Client: Which surface of the target does this minibinder cover? The target is a tyrosine specific protein phosphatases domain-containing protein from leotiomyceta, possibly just one domain of it.

Target sequence: MASNLAAPQPETPASLPSPPFVTMKGIPNFREVGGYPISNEPGKSLRRGLLFRCAEPTKATPEDLEVIRSLGINRIYDLRSMPEIRKHQVANVANGIAGAPYEWEGIERVYAPVFPDESWDPVSMAVRHKEYQKEGPEGMTNAYRTIASEGSKSFGMIVRQILAHPPPGNGFIIHCTAGKDRTGVLAALLLEFAGVPESYILKDYDLTNVGLGKWLDYLVQIVQKQTNSSEESARRMASARPDSMAGFLAWLRTQGGAATYFQNECGLSSSELAQLKQILIADEPPLLK

Starting binder: MSREEEIVDEFMYSMIYGTFDEEYFVKKYGFNEKELQEETRKFLKENPDKKEKYFDIMLPLLH

Backbone model:
Amino acid sequence: MASNLAAPQPETPASLPSPPFVTMKGIPNFREVGGYPISNEPGKSLRRGLLFRCAEPTKATPEDLEVIRSLGINRIYDLRSMPEIRKHQVANVANGIAGAPYEWEGIERVYAPVFPDESWDPVSMAVRHKEYQKEGPEGMTNAYRTIASEGSKSFGMIVRQILAHPPPGNGFIIHCTAGKDRTGVLAALLLEFAGVPESYILKDYDLTNVGLGKWLDYLVQIVQKQTNSSEESARRMASARPDSMAGFLAWLRTQGGAATYFQNECGLSSSELAQLKQILIADEPPLLK
Amino acid sequence: MSREEEIVDEFMYSMIYGTFDEEYFVKKYGFNEKELQEETRKFLKENPDKKEKYFDIMLPLLH
């Protein structure tokens, strides 16, 4: 965090639905993305024990790491860019906290930035930030389209990593700072590709609102103070808004869906996409209605 | 503060706070949004120490 506000302690785990949340002391928003139904395939579901998402995990405790290992997770894809990581690292060290990048035995951290270093200039960030301020869902939808466009190289690399490390026992985490936007776009692409109905994709995205817990309220306060905005505007910018993700998914359908995106933008072959589907879809009935 | 820095500051905060009004900037300074972006990038490249205040505001809402 670049702010001088102290980060809140994560909420007690008993206040979050489990599943899909997994109890963590130092990692907000930590949950499995699995068990969702697959459209028109009632005996199948999104594979469990494979895909996980969270906020920035630098403050993981030794107990958190034991839980991560016990889940069969051995890889983390960090969607943050290096300038962002350096800023967080400086702030964390100033507060006596280990910075990013984190390095944990038995768990490979893979640098997979959505935005290249050159797009982190202040003007480009301000242009994106202007979209976040809009009251309707269109601003964030446009921001999500940009994430998909800028992130195609990293998302393609992540898919190839998934293919190279098939289940069982190769669970992985995707994350950015809050685990909301860049993480949400990649999760939505994987879920849509697997054939998870949109209602479940939106429910998974919406879980970030409770998953951040008091961290969300803290972010709202930071945004409000630093941008001199109303609480309402600050909360719009900080929250996961299902209408914004719905707009992204609607746009994605006009482009031919996630399969077409992975093929045309990420350069994945038909064979790689067939393998990805085999990995993501399990021959198990869904856990959620 | 130089005139150039004042224009950059006004533009950047208008973008960050969502109050940017192109007609205002055209009337007052003669620049449209594209020109303001170009001039701001040039100014910040020449004055890299001036970037920090904008990053500090925008980073809490990382997207």
């Amino acid at each position: 965090m670049a702010s001088n506000l102290a980060a809140p302690q994560p909420e007690t785990p008993a206040s979050l639905p489990s599943p899909p949340f997994v109890t963590m002391k130092g990692i907000p928003n930590f949950r499995e993305v699995g068990g969702y139904p697959i459209s028109n395939e009632p005996g199948k579901s999104l594979r469990r024990g494979l895909l996980f998402r969270c906020a920035e995990p630098t403050k993981a405790t030794p107990e958190d790491l034991e839980v991560i290992r016990s889940l069969g997770i051995n890889r983390i894809y960090d969607l943050r860019s290096m300038p962002e990581i350096r800023k967080h690292q400086v702030a964390n060290v100033a507060n006596g906290i280990a910075g990013a990048p984190y390095e944990w035995e038995g768990i490979e951290r893979v640098y997979a930035p959505v935005f290249p270093d050159e797009s982190w200039d202040p003007v480009s960030m301000a242009v994106r930030h202007k979209e976040y301020q809009k009251e309707g869902p269109e601003g964030m939808t446009n921001a999500y389209r940009t994430i998909a466009s800028e992130g195609s190289k990293s998302f393609g690399m992540i898919v190839r990593q998934i293919l190279a490390h098939p289940p069982p026992g190769n669970g992985f985490i995707i994350h950015c700072t809050a685990g909301k936007d860049r993480t949400g776009v990649l999760a939505a692409l994987l879920l849509e590709f697997a054939g998870v109905p949109e209602s479940y994709i939106l429910k998974d995205y919406d879980l970030t609102n409770v998953g951040l817990g008091k961290w969300l309220d803290y972010l709202v306060q930071i945004v409000q103070k630093q941008t001199n905005s109303s609480e309402e505007s600050a909360r719009r910018m900080a929250s996961a808004r299902p209408d914004s993700m719905a707009g992204f998914l609607a746009w994605l359908r006009t482009q031919g869906g996630a399969a077409t995106y992975f093929q045309n933008e990420c350069g994945l072959s038909s064979s790689e996409l067939a393998q990805l589907k085999q990995i993501l879809i399990a021959d198990e009935p869904p856990l959620l209605k | 503060m130089s005139r150039e820095e004042e224009i950059v500051d006004e533009f950047m905060y208008s973008m960050i706070y969502g109050t940017f009004d192109e007609e205002y900037f055209v009337k007052k300074y003669g620049f449209n949004e594209k020109e303001l972006q170009e001039e701001t990038r040039k100014f910040l490249k020449e004055n890299p120490d001036k970037k920090e205040k904008y990053f500090d505001i925008m980073l809490p809402l990382l997207h």

Consultant: It lies mainly along the target helix carrying P122, V123, M125, A126, H129 and K130, and extends to K87 and to another helix bearing I222, V223 and Q226. The surface mixes nonpolar patches with charged side chains. All the structures and binding outcomes here come from computer prediction, not from measurement.

Client: What happens when the binder takes E52Q, D56A and M58I together?

Consultant: Predicted binding is essentially unchanged, so the starting design remains the reference, the best design so far, against which we compare each new one. All three sit in binder helix 4. E52 and D56 give up their salt bridges to target K87, while I58 keeps the methionine's contact with target M125 and A126 but not with P122 and H129. The salt bridges may be dispensable, though new contacts elsewhere could offset their loss.

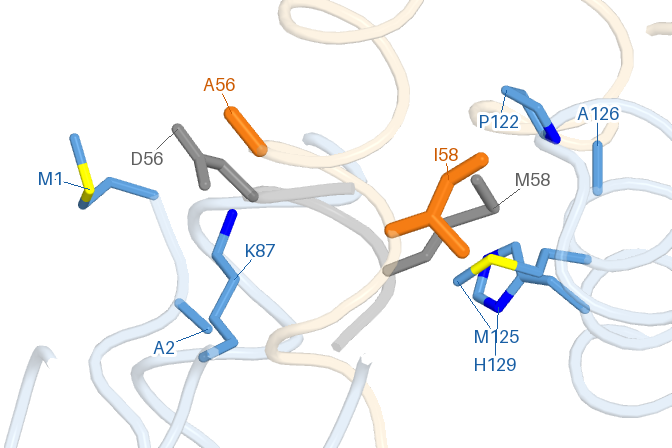
M58I and D56A near target K87, P122, M125, A126 and H129, with old side chains gray, new ones orange and target residues blue. These views use one predicted model apiece and draw its polar contacts as dashes; some don't hold up in repeat predictions, and the text doesn't count them.

Client: And the combination of M15L, M58L and H63Q?

Consultant: This design is predicted to boost binding greatly and becomes the reference. In binder helix 1, L15 stays against target A126 and K130, leaves V127 and adds a backbone hydrogen bond to Q133. L58 still covers target P122, M125 and A126, but not H129. At the binder's tip, H63 lay against target Y132, M140 and D181, whereas Q63 hydrogen-bonds to K180 and, backbone to backbone, to A178. Better anchoring of the tip may help, but this design cannot separate the three mutations.

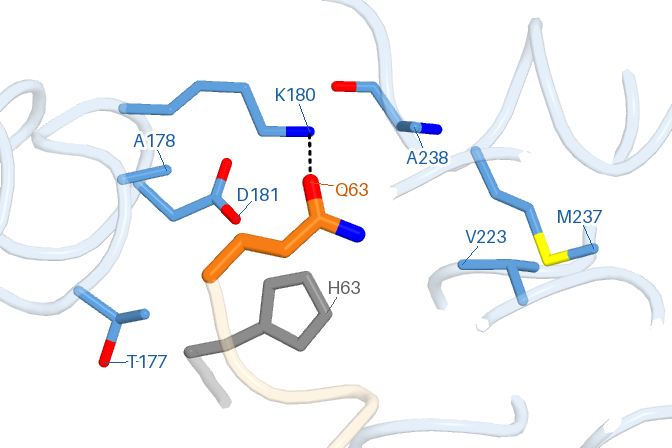
H63Q, with the old binder laid onto the new pose, near target T177, A178, K180, D181 and A238.

Client: What does L44K do, in binder helix 3?

Consultant: It makes no appreciable difference to predicted binding, and the reference stays. L44 rests on target P122, while the lysine finds no lasting partner. Binder F55 picks up target P83 and K87, which might compensate, or the leucine's contact may simply matter little.

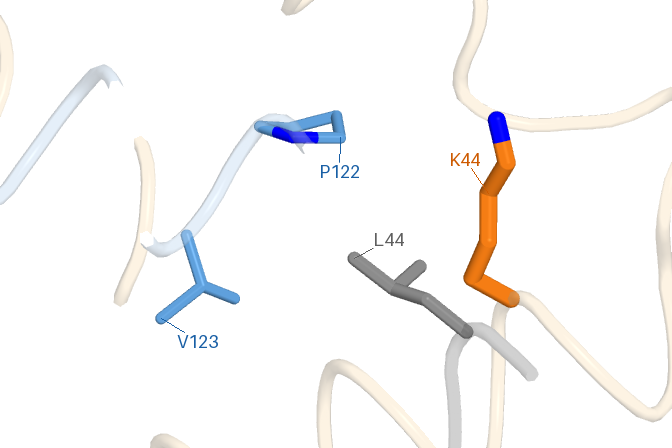
L44K beside target P122 and V123.

Client: How about shortening the binder's acidic side chain with E52D?

Consultant: Predicted binding holds level, so E52 stays. Aspartate keeps the charge but is one carbon shorter, and the salt bridge to target K87 disappears. As with the design containing E52Q, this suggests that the pair contributes little, as is common for salt bridges exposed to water.

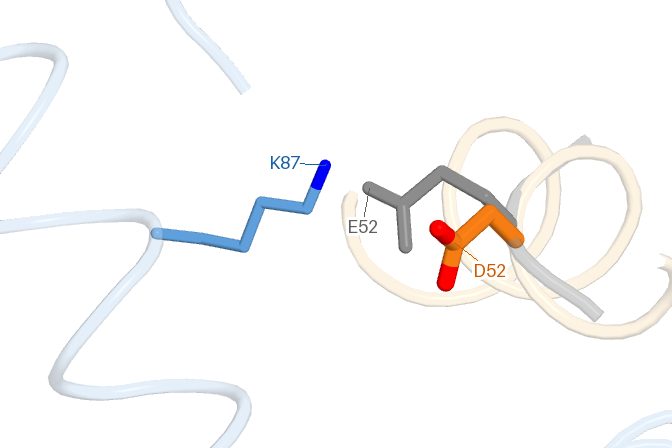
E52D and target K87.

Client: What if L15M restores the binder's original methionine?

Consultant: The prediction is about the same, and we keep L15. Methionine regains target V127, retains A126 and K130, and loses the backbone hydrogen bond to Q133. Either flexible or branched nonpolar character seems acceptable here. That points to M58L, H63Q or both as the source of the earlier gain.

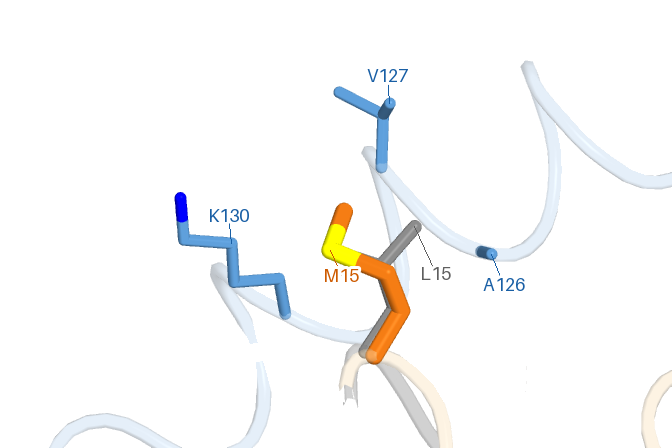
L15M against target A126, V127 and K130.

Client: What comes of L61A, in binder helix 4?

Consultant: It is predicted to impair binding severely and is discarded. L61 nestles among target H129, V223, Q226 and T227, linking the two target helices. Alanine's methyl group keeps no stable contact, and the backbone hydrogen bonds from binder D56 and I57 to target Q226 also vanish. The likely cost is the loss of buried nonpolar surface.

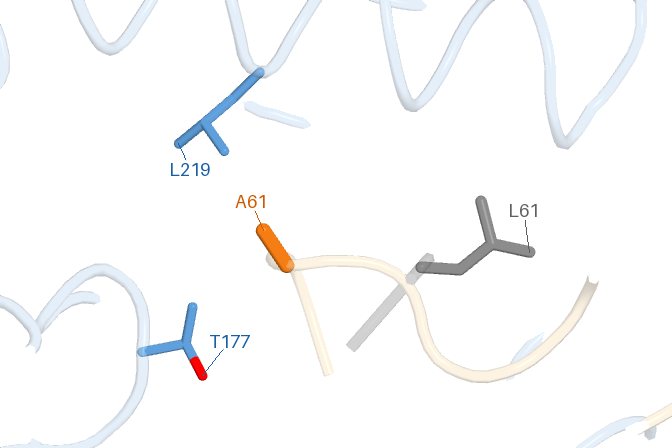
L61A, with the old binder laid onto the new pose, shown with target T177 and L219.

Client: And I16N, in binder helix 1?

Consultant: This mutation is predicted to diminish binding, so I16 stays. The isoleucine's backbone hydrogen bond to target Q133 gives way to a bond from asparagine to the backbone of Q226. Meanwhile, binder F55 loses target P122 and M125. Perhaps the nonpolar side chain helps keep the binder's helices in position, and a new polar contact cannot make up for that.

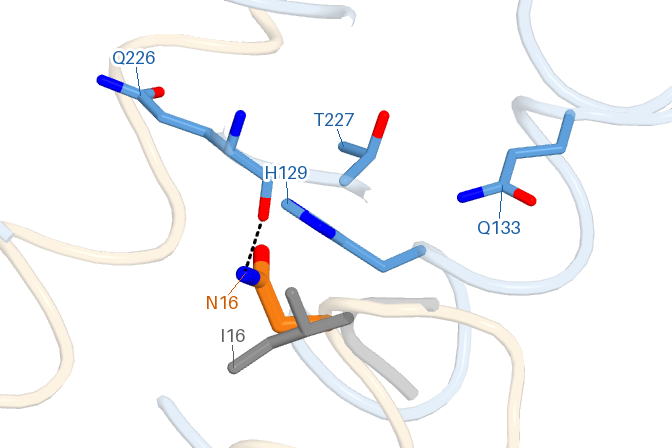
I16N among target H129, Q133, Q226 and T227.

Client: How does the binder fare with L61I?

Consultant: Binding is predicted to be much the same, and the reference keeps L61. Isoleucine holds on to target H129, V223 and Q226, exchanging T227 for I222. The backbone hydrogen bonds from binder D56 and I57 are lost here too, so their loss alone is unlikely to explain the alanine result. Nonpolar bulk seems to matter more than exact branching.

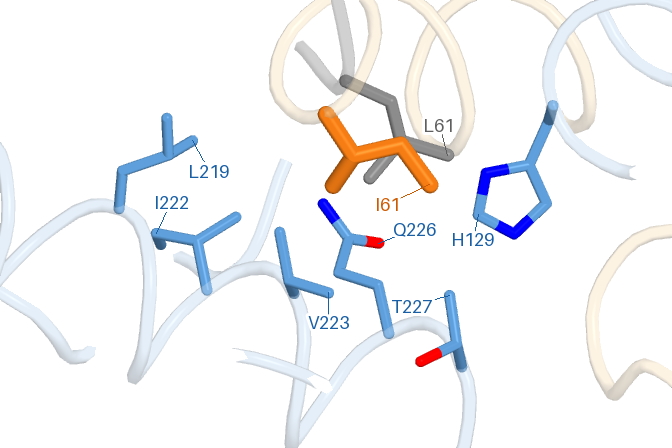
L61I among target H129, I222, V223, Q226 and T227.

Client: What about L15F, R41H and L44Y as a set?

Consultant: Together they are predicted to diminish binding sharply, and none is kept. F15 preserves the leucine's contacts and adds target V127, while Y44 touches V123 as well as P122. In binder helix 3, H41 still meets target V123 but loses the arginine's salt bridge to D121 and hydrogen bond to S124. Binder Q63 also loses its backbone bond to target A178. Three new rings might disturb the fit, but no single mutation can be blamed.

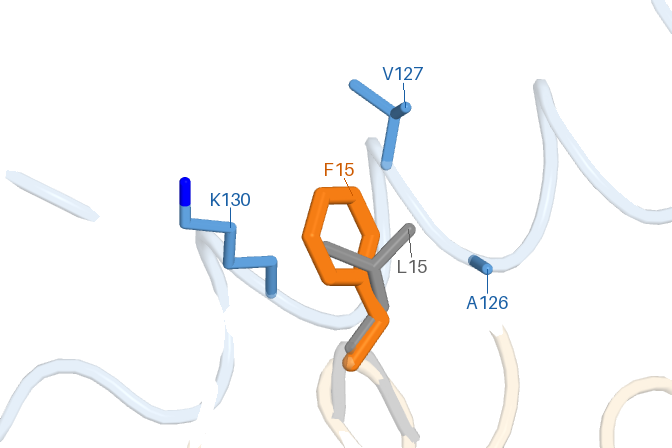
L15F against target A126, V127 and K130.

Client: What is the effect of L58F on the binder?

Consultant: It is predicted to improve binding, and this design becomes the reference. The side chain trades target P122 for H129 while staying on M125 and A126. A broad, flat ring plausibly covers this patch better and pairs well with the histidine ring. Nearby, binder F55 gains target P83 and K87, and L62 gains M125.

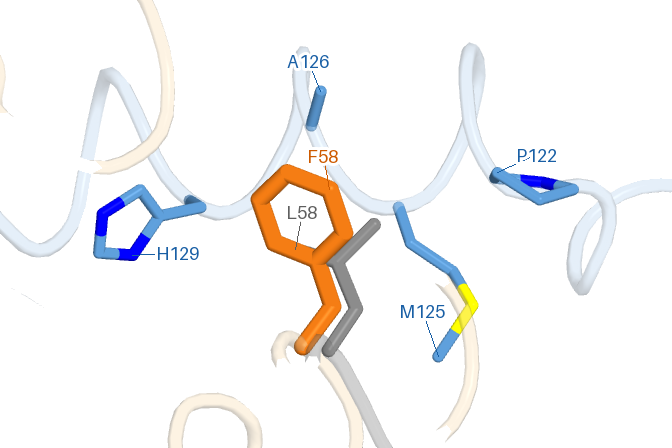
L58F over target P122, M125, A126 and H129.

Client: Suppose the binder takes E33F, F58R and Q63R?

Consultant: That design is predicted to impair binding heavily, so the reference stands. The binder shifts on the target. In its helix 3, F33 touches target V127 in place of the glutamate's salt bridge to K130. R58 abandons target M125, A126 and H129 for I222. In the reference, Q63 lies against target A178 and L219, but R63 hydrogen-bonds to Y132 and sits close to the likewise positive R128. Charge repulsion and an uncovered nonpolar patch are both plausible causes, though their shares are unknown.

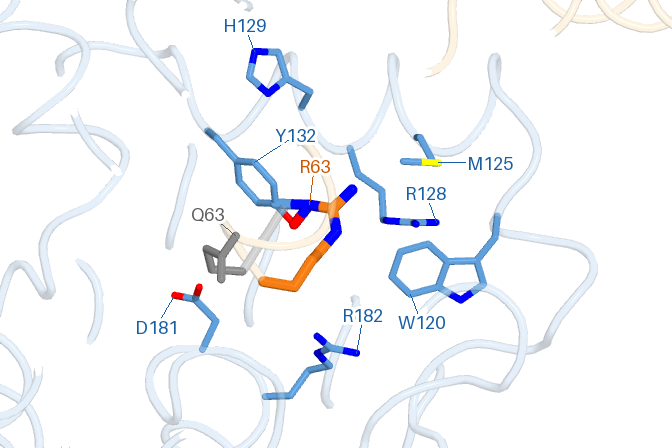
Q63R near target R128, H129, Y132, D181 and R182.

Client: And M12I, I16K and F58L together?

Consultant: A large drop in binding is predicted, and these mutations are set aside. In binder helix 1, M12 rests on target P122, which I12 only grazes. K16 retains backbone hydrogen bonds to target H129 and Q133 and adds contact with Q226, while L58 exchanges H129 for P122. Undoing L58F probably explains part of the decline. A charge at binder position 16 may add to it, in keeping with the asparagine result, but M12I could contribute too.

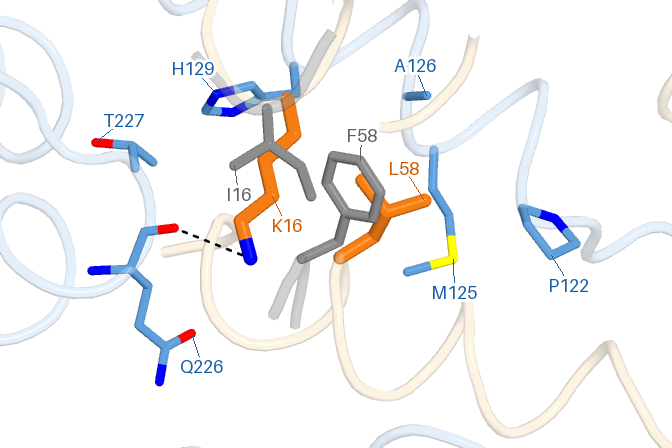
F58L and I16K near target M125, A126, H129, Q226 and T227.

Client: What does K51Y do, in binder helix 4?

Consultant: Tyrosine is predicted to boost binding, making this the new reference. The lysine only brushes target P122, whereas Y51 lies against both D121 and P122. Aromatic rings often stack well on proline, which may be the advantage here. Binder Q63 also gains contact with target W215, although F55 loses W120.

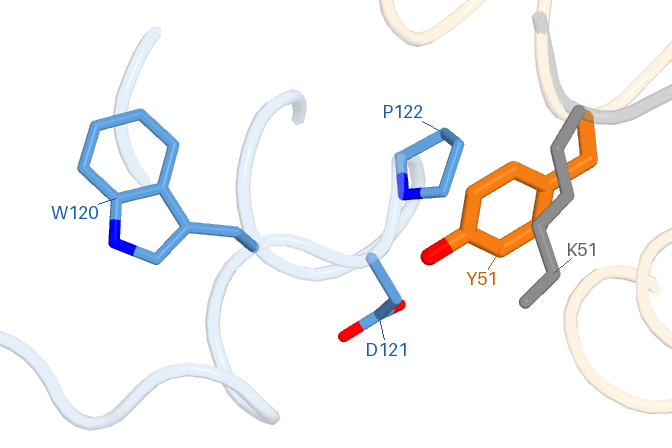
K51Y beside target W120, D121 and P122.

Client: And R41N in the binder?

Consultant: Predicted binding is largely unaffected, and R41 stays. Asparagine keeps contact with target V123 but loses the salt bridge to D121 and the hydrogen bond to S124. R41H removes those same bonds, so their loss alone probably does not account for the decline of the design containing it.

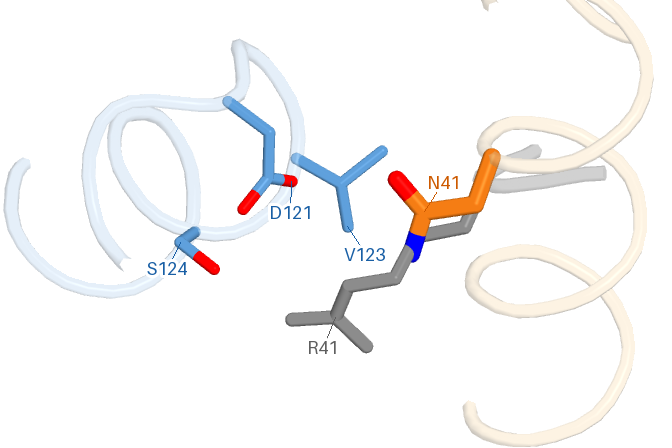
R41N near target D121, V123 and S124.

Client: Which design comes out best overall?

Consultant: The one carrying M15L, K51Y, M58F and H63Q. It is predicted to improve binding greatly over the start, and its interface is modelled with confidence.

Final binder: MSREEEIVDEFMYSLIYGTFDEEYFVKKYGFNEKELQEETRKFLKENPDKYEKYFDIFLPLLQ

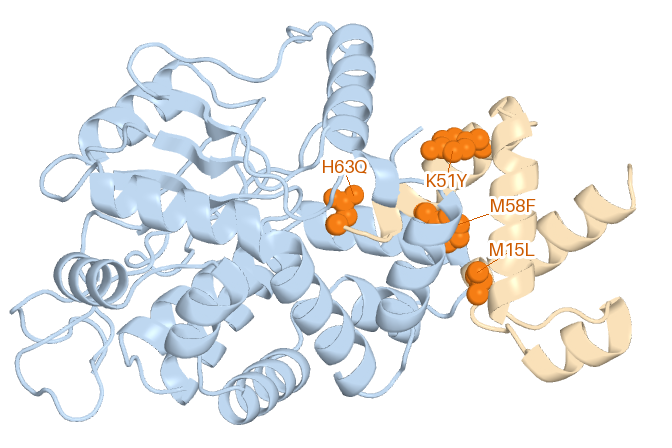
The whole final complex, with the target pale blue, the binder pale orange and side chains that differ from the start as orange spheres.

Client: So what does this target want from a binder?

Consultant: The predictions favor nonpolar and aromatic coverage, chiefly from binder helix 4. Position 61 calls for a substantial aliphatic side chain, leucine or isoleucine, against target H129 and V223. Position 58 does best with phenylalanine over target M125, A126 and H129, and position 51 with tyrosine on P122. Isoleucine is preferred at binder position 16, and either leucine or methionine serves at 15. Neutral glutamine at 63, finally lying against target T177, W215 and L219, belongs to the favored design, though its own contribution is never isolated.

The binder's salt bridges to target K87 and D121 look less important, as does the contact made by its L44. The predictions argue against shrinking position 61 to alanine or putting asparagine at 16. More tentatively, since the evidence comes from combined mutations, they discourage positive charge at 16, 58 and 63, and adding rings at 15, 41 and 44 all at once.